# Redesigning a minibinder against a PadR domain protein

The target is a transcription regulator PadR N-terminal domain-containing protein from unclassified Thermoplasmatales.

Target sequence: MRNMEPGERKLNRGIIFFIILIMAKDGPIYGSQVANKIYEKTDGTWKPSPGSIYPALKHLEHRGFIQKYDEDGKVMYSLTKKGSVFTSKITERHSERMHMFRMMGRLWTEMMSPDEMTKFIISSTKNVTSYLNENLEKIKASMETPKEYEVFLMSCEIELEKALKLVRNERKELVEI

Starting binder: SEAERKARLLRAGIRVLQANAAVSRQIMSIIDNGVTDESLAELDRLYDNFQAALDEFERELDA

In silico complex, binder last:
């Protein structure tokens, strides 16, 4: 594995902090658990070393986000009160930042020429199919229950049906008479 | 007037990006320096400002 560029190390450090805090929100954690979670979430492409994980845990403890304790000979970490408040703020307000992403997409489409818009819509339609084909098994495996997966599929179906109806109605008007 | 509308949209979008950057900087500052009541209150204020910018931006997009 190549040595990372300084900017890549800074980004990886930030990701490790967020994952530690998010995991600790769900209950006490230990260092190898963090590395394993990252390995799992990146589909086996990245497993941070103890040399990356341990300094991140130590920093978060020093700054008062987590506290360590011993449990059955294992060093564990849990959120402090202020660490819990902080982590909850950033996770619960995540939807606002996703909404920004959607609104930026709308701004982008407002700035496109008609020709660019045509190409964008066709490409986006192709991309939806590709994303589903590539990810349905992974999405299914990530769900706690089969019902959650069914709700996801139903939501996709509803939105795709809306889009299909719109396109078909427009095509009908062109072919009639 | 369509040019004026697009200019308003762009400015509103830039305000959203600036507000998002301010939230991100505060989050990283808290991680780097530790959690205090004052820093959490500032994060709340920045999130509220971000939401207000988003709401304004959405209104301009819908206009």
């Amino acid at each position: 594995m190549r040595n990372m560029e300084p900017g890549e190390r800074k980004l990886n450090r930030g990701i490790i902090f967020f994952i530690i805090l998010i995991m600790a929100k769900d209950g006490p954690i230990y260092g190898s658990q963090v590395a394993n979670k990252i390995y799992e979430k990146t589909d086996g492409t990245w497993k941070p070393s103890p040399g990356s994980i341990y300094p991140a845990l130590k920093h978060l403890e020093h700054r008062g986000f987590i506290q360590k304790y011993d449990e059955d000979g294992k060093v564990m970490y849990s959120l402090t009160k202020k660490g819990s408040v902080f982590t909850s703020k950033i996770t619960e307000r995540h939807s606002e930042r996703m909404h920004m992403f959607r609104m930026m997409g709308r701004l982008w489409t407002e700035m496109m020429s008609p020709d660019e818009m045509t190409k964008f819509i066709i490409s986006s339609t192709k991309n939806v199919t590709s994303y589903l084909n590539e990810n349905l098994e992974k999405i299914k495996a990530s769900m706690e229950t089969p019902k959650e997966y069914e709700v996801f599929l139903m939501s996709c179906e509803i939105e795709l049906e809306k889009a299909l109806k719109l396109v078909r109605n427009e095509r009908k008007e062109l072919v009639e008479i | 007037s369509e040019a004026e509308r697009k200019a308003r949209l762009l400015r509103a979008g830039i305000r959203v990006l600036q507000a998002n950057a301010a939230v991100s900087r505060q989050i990283m500052s808290i991680i780097d320096n530790g959690v205090t009541d004052e820093s959490l209150a500032e994060l709340d204020r920045l999130y509220d400002n971000f939401q207000a910018a988003l709401d304004e931006f959405e209104r301009e997009l819908d206009a």

Every structure and binding effect described here is computed, and none has been measured.

## Candidate 1: Q51W

The binder's Q51, in its second helix, rests against the target's E96. With tryptophan there, the candidate ranks about level with the starting design, which remains the reference, the best design so far. W51 also leans on E96, so the large ring seems to find nothing new to cover.

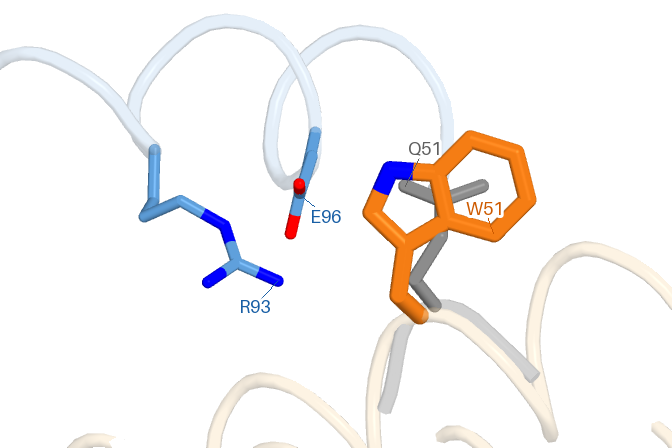
Q51W near the target's R93 and E96, with the old side chain in gray, the new one in orange and target residues in blue. In every panel, a dashed line is a polar contact in that particular model; some don't hold up in repeat predictions, and the text doesn't count them.

## Candidate 2: L17K

L17, in the binder's first helix, touches the target's M104. Lysine leaves predicted binding essentially unchanged and is not kept. K17 still meets M104, probably because its long hydrocarbon stem can stand in for leucine.

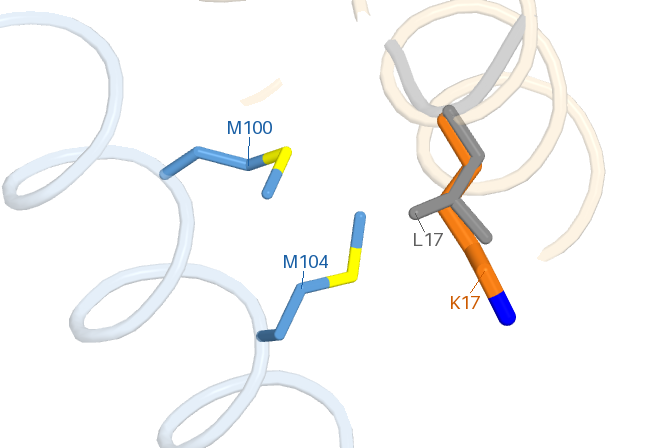
L17K beside the target's M100 and M104.

## Candidate 3: N20D

N20, also in the first helix, hydrogen bonds to the target's R97 and lies against M100. Replacing it with aspartate is predicted to boost binding, and this becomes the reference.

D20 keeps the M100 contact and forms salt bridges with both R93 and R97. The binder's V23, S24 and I27 also engage R93, although a few contacts elsewhere lapse. Aspartate has nearly the shape of asparagine, so the likely benefit is its negative charge beside these arginines.

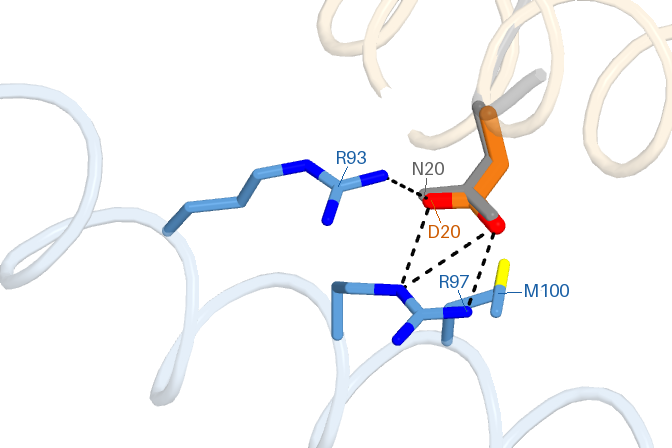
N20D with the target's R93, R97 and M100.

## Candidate 4: V35P

V35 sits in the loop between the binder's helices, touching the target's G64, F65 and K82 and making a backbone hydrogen bond with R63. The proline version ranks much the same, so valine stays. P35 keeps the other contacts but loses the hydrogen bond, which apparently matters little.

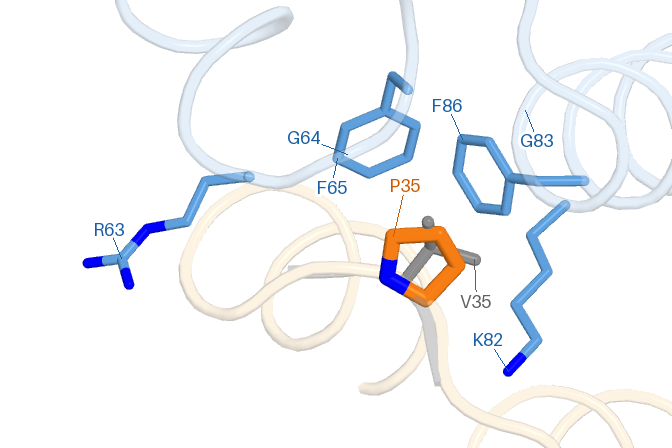
V35P near the target's R63, G64, F65 and K82.

## Candidate 5: L40F+L61Y

Both leucines belong to the binder's second helix. L40 contacts the target's K82, V85, F86 and K89, while L61 contacts M103 and R106. This candidate is expected to be a weaker binder and is dropped.

F40 no longer reaches K82, and Y61 trades M103 for E110. The binder's V16 also loses the target's M104. The rings may fit less snugly than leucine, though neither replacement can be blamed individually.

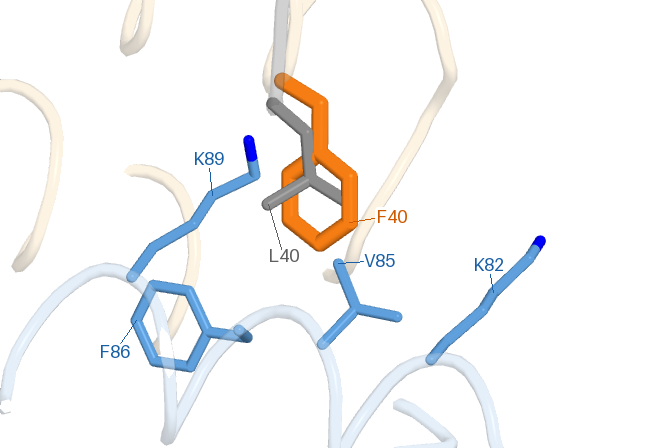
L40F among the target's K82, V85, F86 and K89.

## Candidate 6: D20N+L43M

The binder's D20 pairs with the target's R93 and R97, and L43, in the second helix, lies against F86 and K89. Together, the replacements rank worse, leaving the reference as it is.

M43 keeps leucine's partners and adds I90. N20 gives up the salt bridges for a hydrogen bond to R97, and the binder's V23, S24 and I27 let go of R93. Since this reverses candidate 3, the lost charge is the likely cause, while the effect of methionine remains unclear.

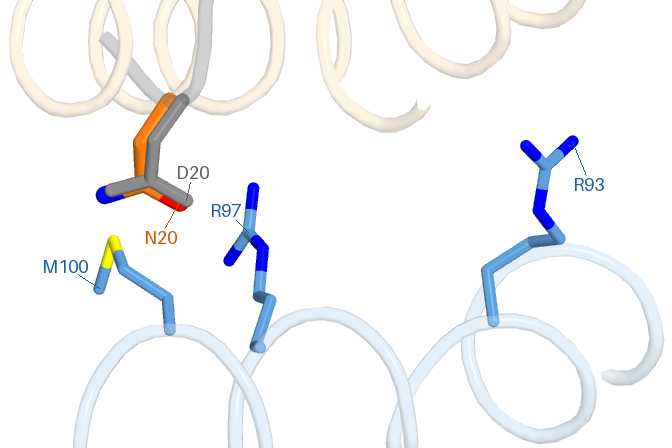
D20N with the target's R93, R97 and M100.

## Candidate 7: I27V

I27, in the binder's first helix, meets the target's F86, I90 and R93. Shortening it to valine makes no real difference to the ranking, and isoleucine is retained. V27 holds F86 and I90 and touches F18 in place of R93. Either branched side chain appears to suit this hydrophobic patch.

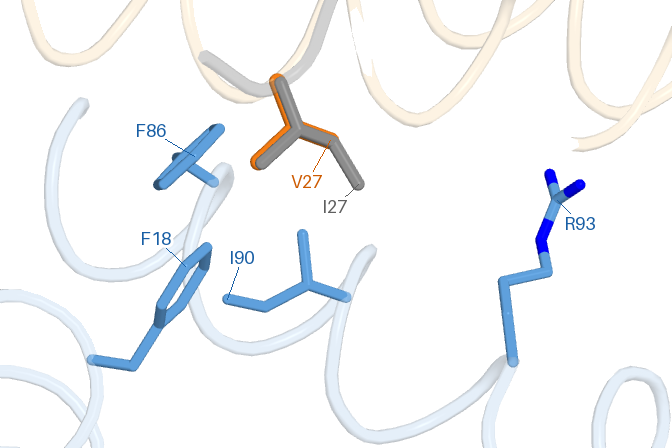
I27V facing the target's F18, F86, I90 and R93.

## Candidate 8: Y47P

Y47 lies midway along the binder's second helix, against the target's R93. Proline here is predicted to diminish binding and is set aside. P47 only grazes E96, and the binder's I27 loses R93 too. Besides having little reach, proline cannot donate the backbone hydrogen bond a helix needs, so it may distort this stretch.

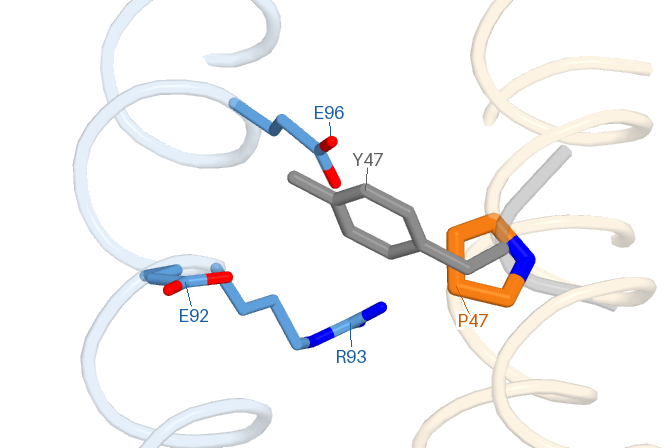
Y47P near the target's E92, R93 and E96.

## Candidate 9: Y47W

The same tyrosine, resting on the target's R93, now becomes tryptophan. The candidate ranks worse, and the reference stands. W47 contacts both R93 and R97, but the binder's D20 and V23 lose their hold on R93. The bigger ring plausibly disturbs the charge pairing gained in candidate 3.

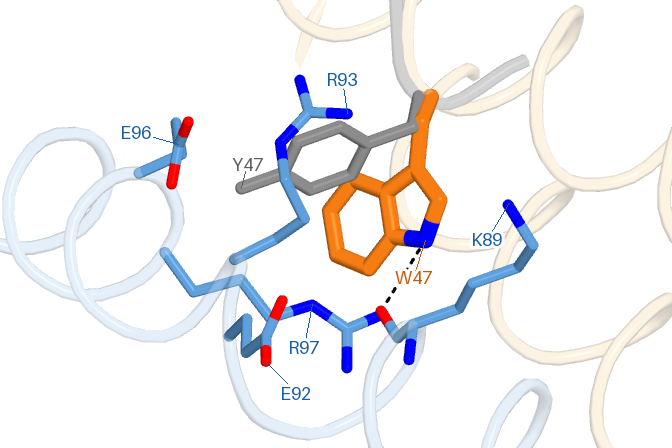
W47 from Y47W, with target residues including E92, R93, E96 and R97.

## Candidate 10: G13T+L43Q

G13, in the binder's first helix, just brushes the target's M104, while L43 sits against F86 and K89. A weaker binder is expected from this pair, and neither replacement is kept.

T13 contacts M104 and hydrogen bonds to W108, but the binder's nearby L17 loses M104. Q43 leaves F86 and K89 and only skims R93. A polar amide may be a poor substitute for leucine beside F86, or threonine may crowd its neighbors; this candidate cannot separate the two.

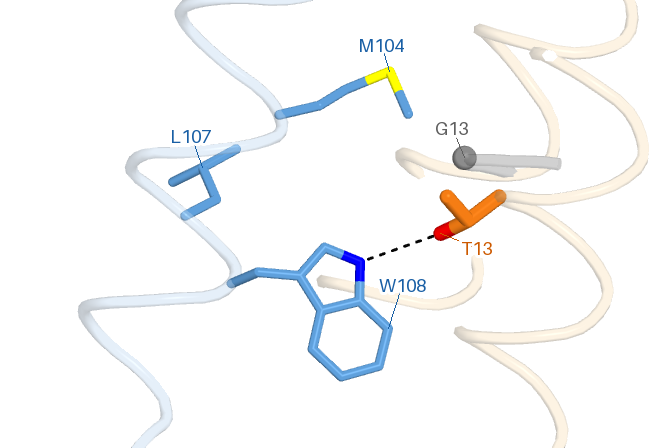
G13T beside the target's M104, L107 and W108.

## Candidate 11: Y47R

Here arginine replaces the binder's Y47, which leans on the target's R93. The result ranks better and takes over as the reference.

R47 forms salt bridges with the target's E92 and E96, despite lying near the positive K89. A long, flexible, positive side chain can probably exploit these glutamates in a way tyrosine, tryptophan and proline cannot, while leaving R93 available to the binder's D20.

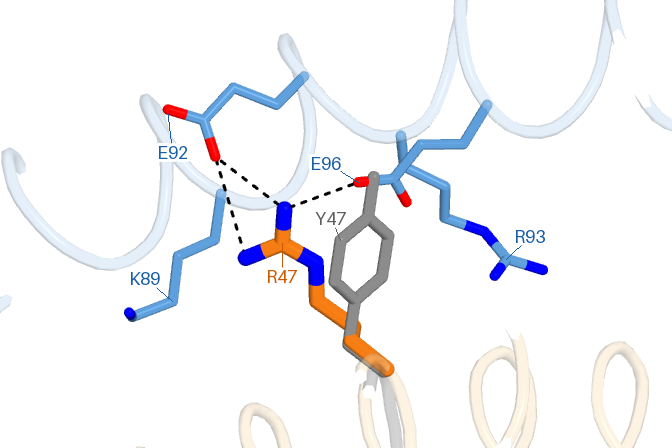
Y47R among the target's K89, E92, R93 and E96.

## Candidate 12: S24E+F57L

S24, in the binder's first helix, hydrogen bonds to the target's R93. F57, in the second, covers M103, M104 and L107. The combination is predicted to boost binding, and both replacements enter the reference.

E24 makes salt bridges with R93 and R97, joining the binder's D20 at these arginines. L57 touches only M103, and the binder's K6 loses a hydrogen bond to the backbone of the target's E110. The added charge pairing is an appealing explanation, but neither replacement is tested alone.

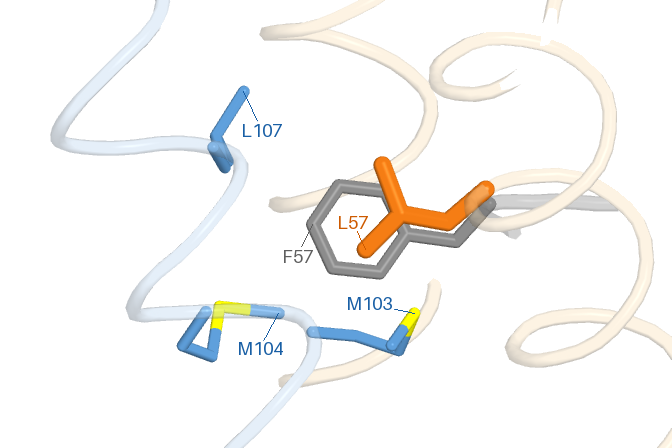
F57L near the target's M103, M104 and L107.

## Candidate 13: V35P+Q51K

The binder's V35 still bonds to the backbone of the target's R63 and touches G64, F65 and K82, while Q51 now makes only slight contact with H99. Predicted binding holds roughly steady, so the reference does not change. P35 loses R63 and G64, and K51 gains a salt bridge with E96. These shifts could cancel, or each could simply be minor.

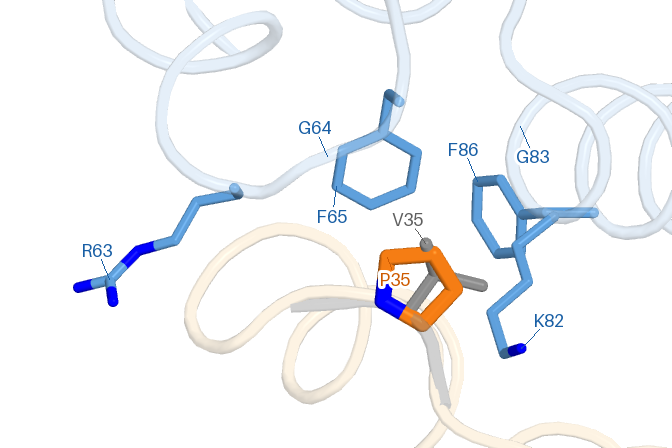
V35P with the target's R63, G64, F65 and K82.

## Candidate 14: Q51K

This time only the binder's Q51, at the edge of the target's H99, is replaced. It ranks on a par with the reference and is not adopted. K51 hardly reaches E96, suggesting that the salt bridge in candidate 13 is not dependable. The binder's R47 already supplies that glutamate with a partner.

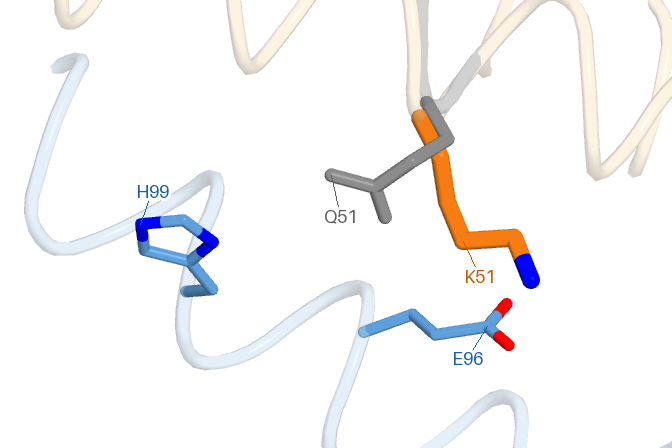
Q51K near the target's E96 and H99.

## Candidate 15: I31L

Near the end of the binder's first helix, I31 nestles against the target's F17, F18 and F86, with a backbone hydrogen bond to H59. The leucine version is expected to bind about equally well, and I31 stays. L31 exchanges F18 for F65 and keeps the rest. This aromatic cluster seems to accept either shape.

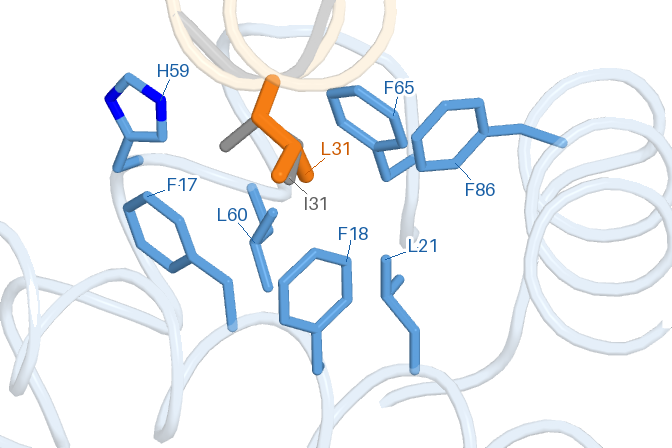
I31L among target residues including F17, F18, H59, F65 and F86.

## Candidate 16: R11T

R11, in the binder's first helix, has no lasting contact with the target. Threonine leaves the ranking about where it was and is not carried forward. T11 finds no steady partner either, which probably explains the indifference.

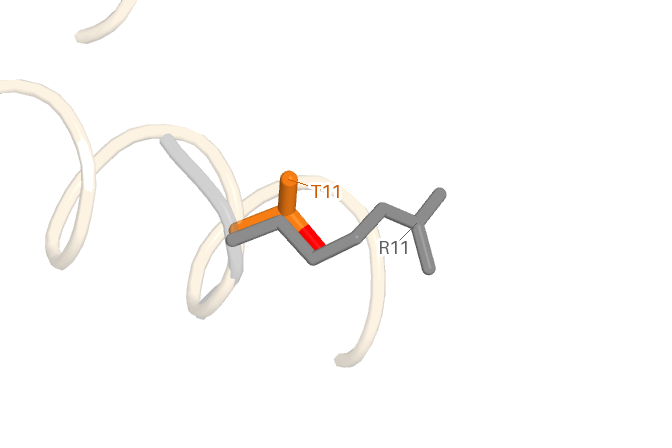
R11T, with no target residue close enough to be drawn.

## Candidate 17: D44P

D44, in the binder's second helix, forms a salt bridge with the target's K89. With proline in its place, the candidate ranks far worse and is discarded.

P44 scarcely contacts K89, and the binder's neighboring L43 loses the target's F86. Proline removes the charge and probably bends or loosens the helix as well, which could explain why the penalty is so large.

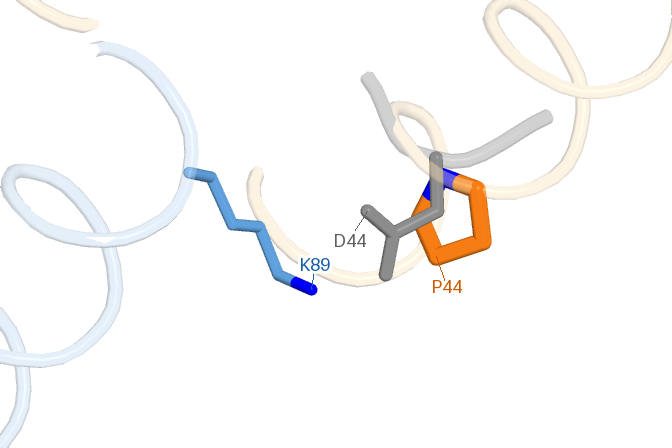
D44P beside the target's K89.

## Candidate 18: V35P

Proline again replaces the binder's V35, which contacts the target's R63, G64, F65 and K82. Predicted binding barely moves, and the reference keeps valine. P35 retains only F65 and K82. The contrast with positions 44 and 47 suggests that this loop accommodates proline much more easily than the helix does.

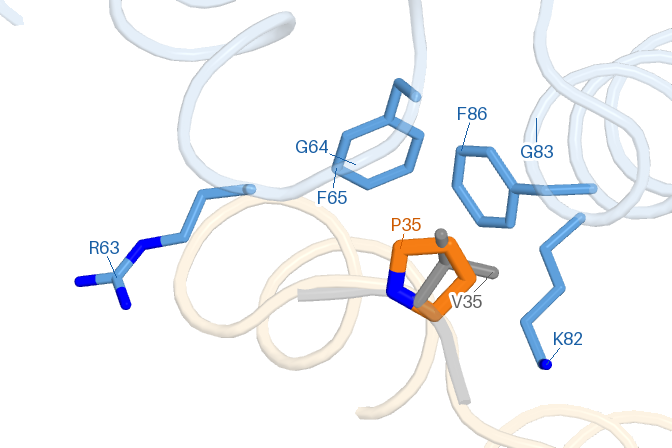
V35P near the target's R63, G64, F65 and K82.

## The final design

The best design overall is candidate 12, carrying N20D+S24E+Y47R+F57L. It ranks far better than the starting binder, and its interface is predicted with confidence.

Final binder: SEAERKARLLRAGIRVLQADAAVERQIMSIIDNGVTDESLAELDRLRDNFQAALDELERELDA

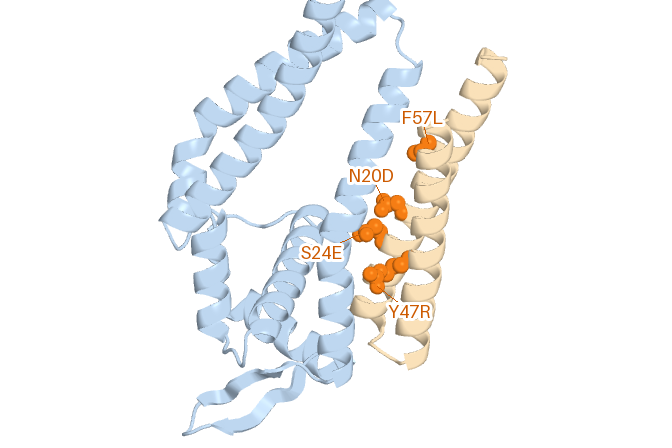
The final complex, with the target in pale blue, the binder in pale orange and side chains that differ from the start as orange spheres.

## What this target wants from a binder

Above all, the predictions favor matching the charges along the target's helix from K89 to R97. Aspartate at binder position 20 pairs with R93 and R97, and arginine at 47 pairs with E92 and E96. Each helps as a single replacement. Glutamate at 24 joins the same arginines, though its benefit is seen only together with L57. The binder's D44 pairs with the target's K89 and is worth keeping.

Hydrophobic contacts flank this charged center in the models. On one side, the binder's I27, I30, I31, L40 and L43 gather around the target's F86 and its neighbors. On the other, the binder's V16, F50, L54, L57 and L61 line the target's M100, M103 and M104. Nonpolar side chains suit these sites, with valine tolerated at 27 and leucine at 31. The replacements tried at 11, 17, 35 and 51 have little predicted effect.

The predictions argue against proline at 44 or 47, tryptophan at 47 and giving up the negative charge at 20. They also disfavor L40F+L61Y and G13T+L43Q, although only as pairs.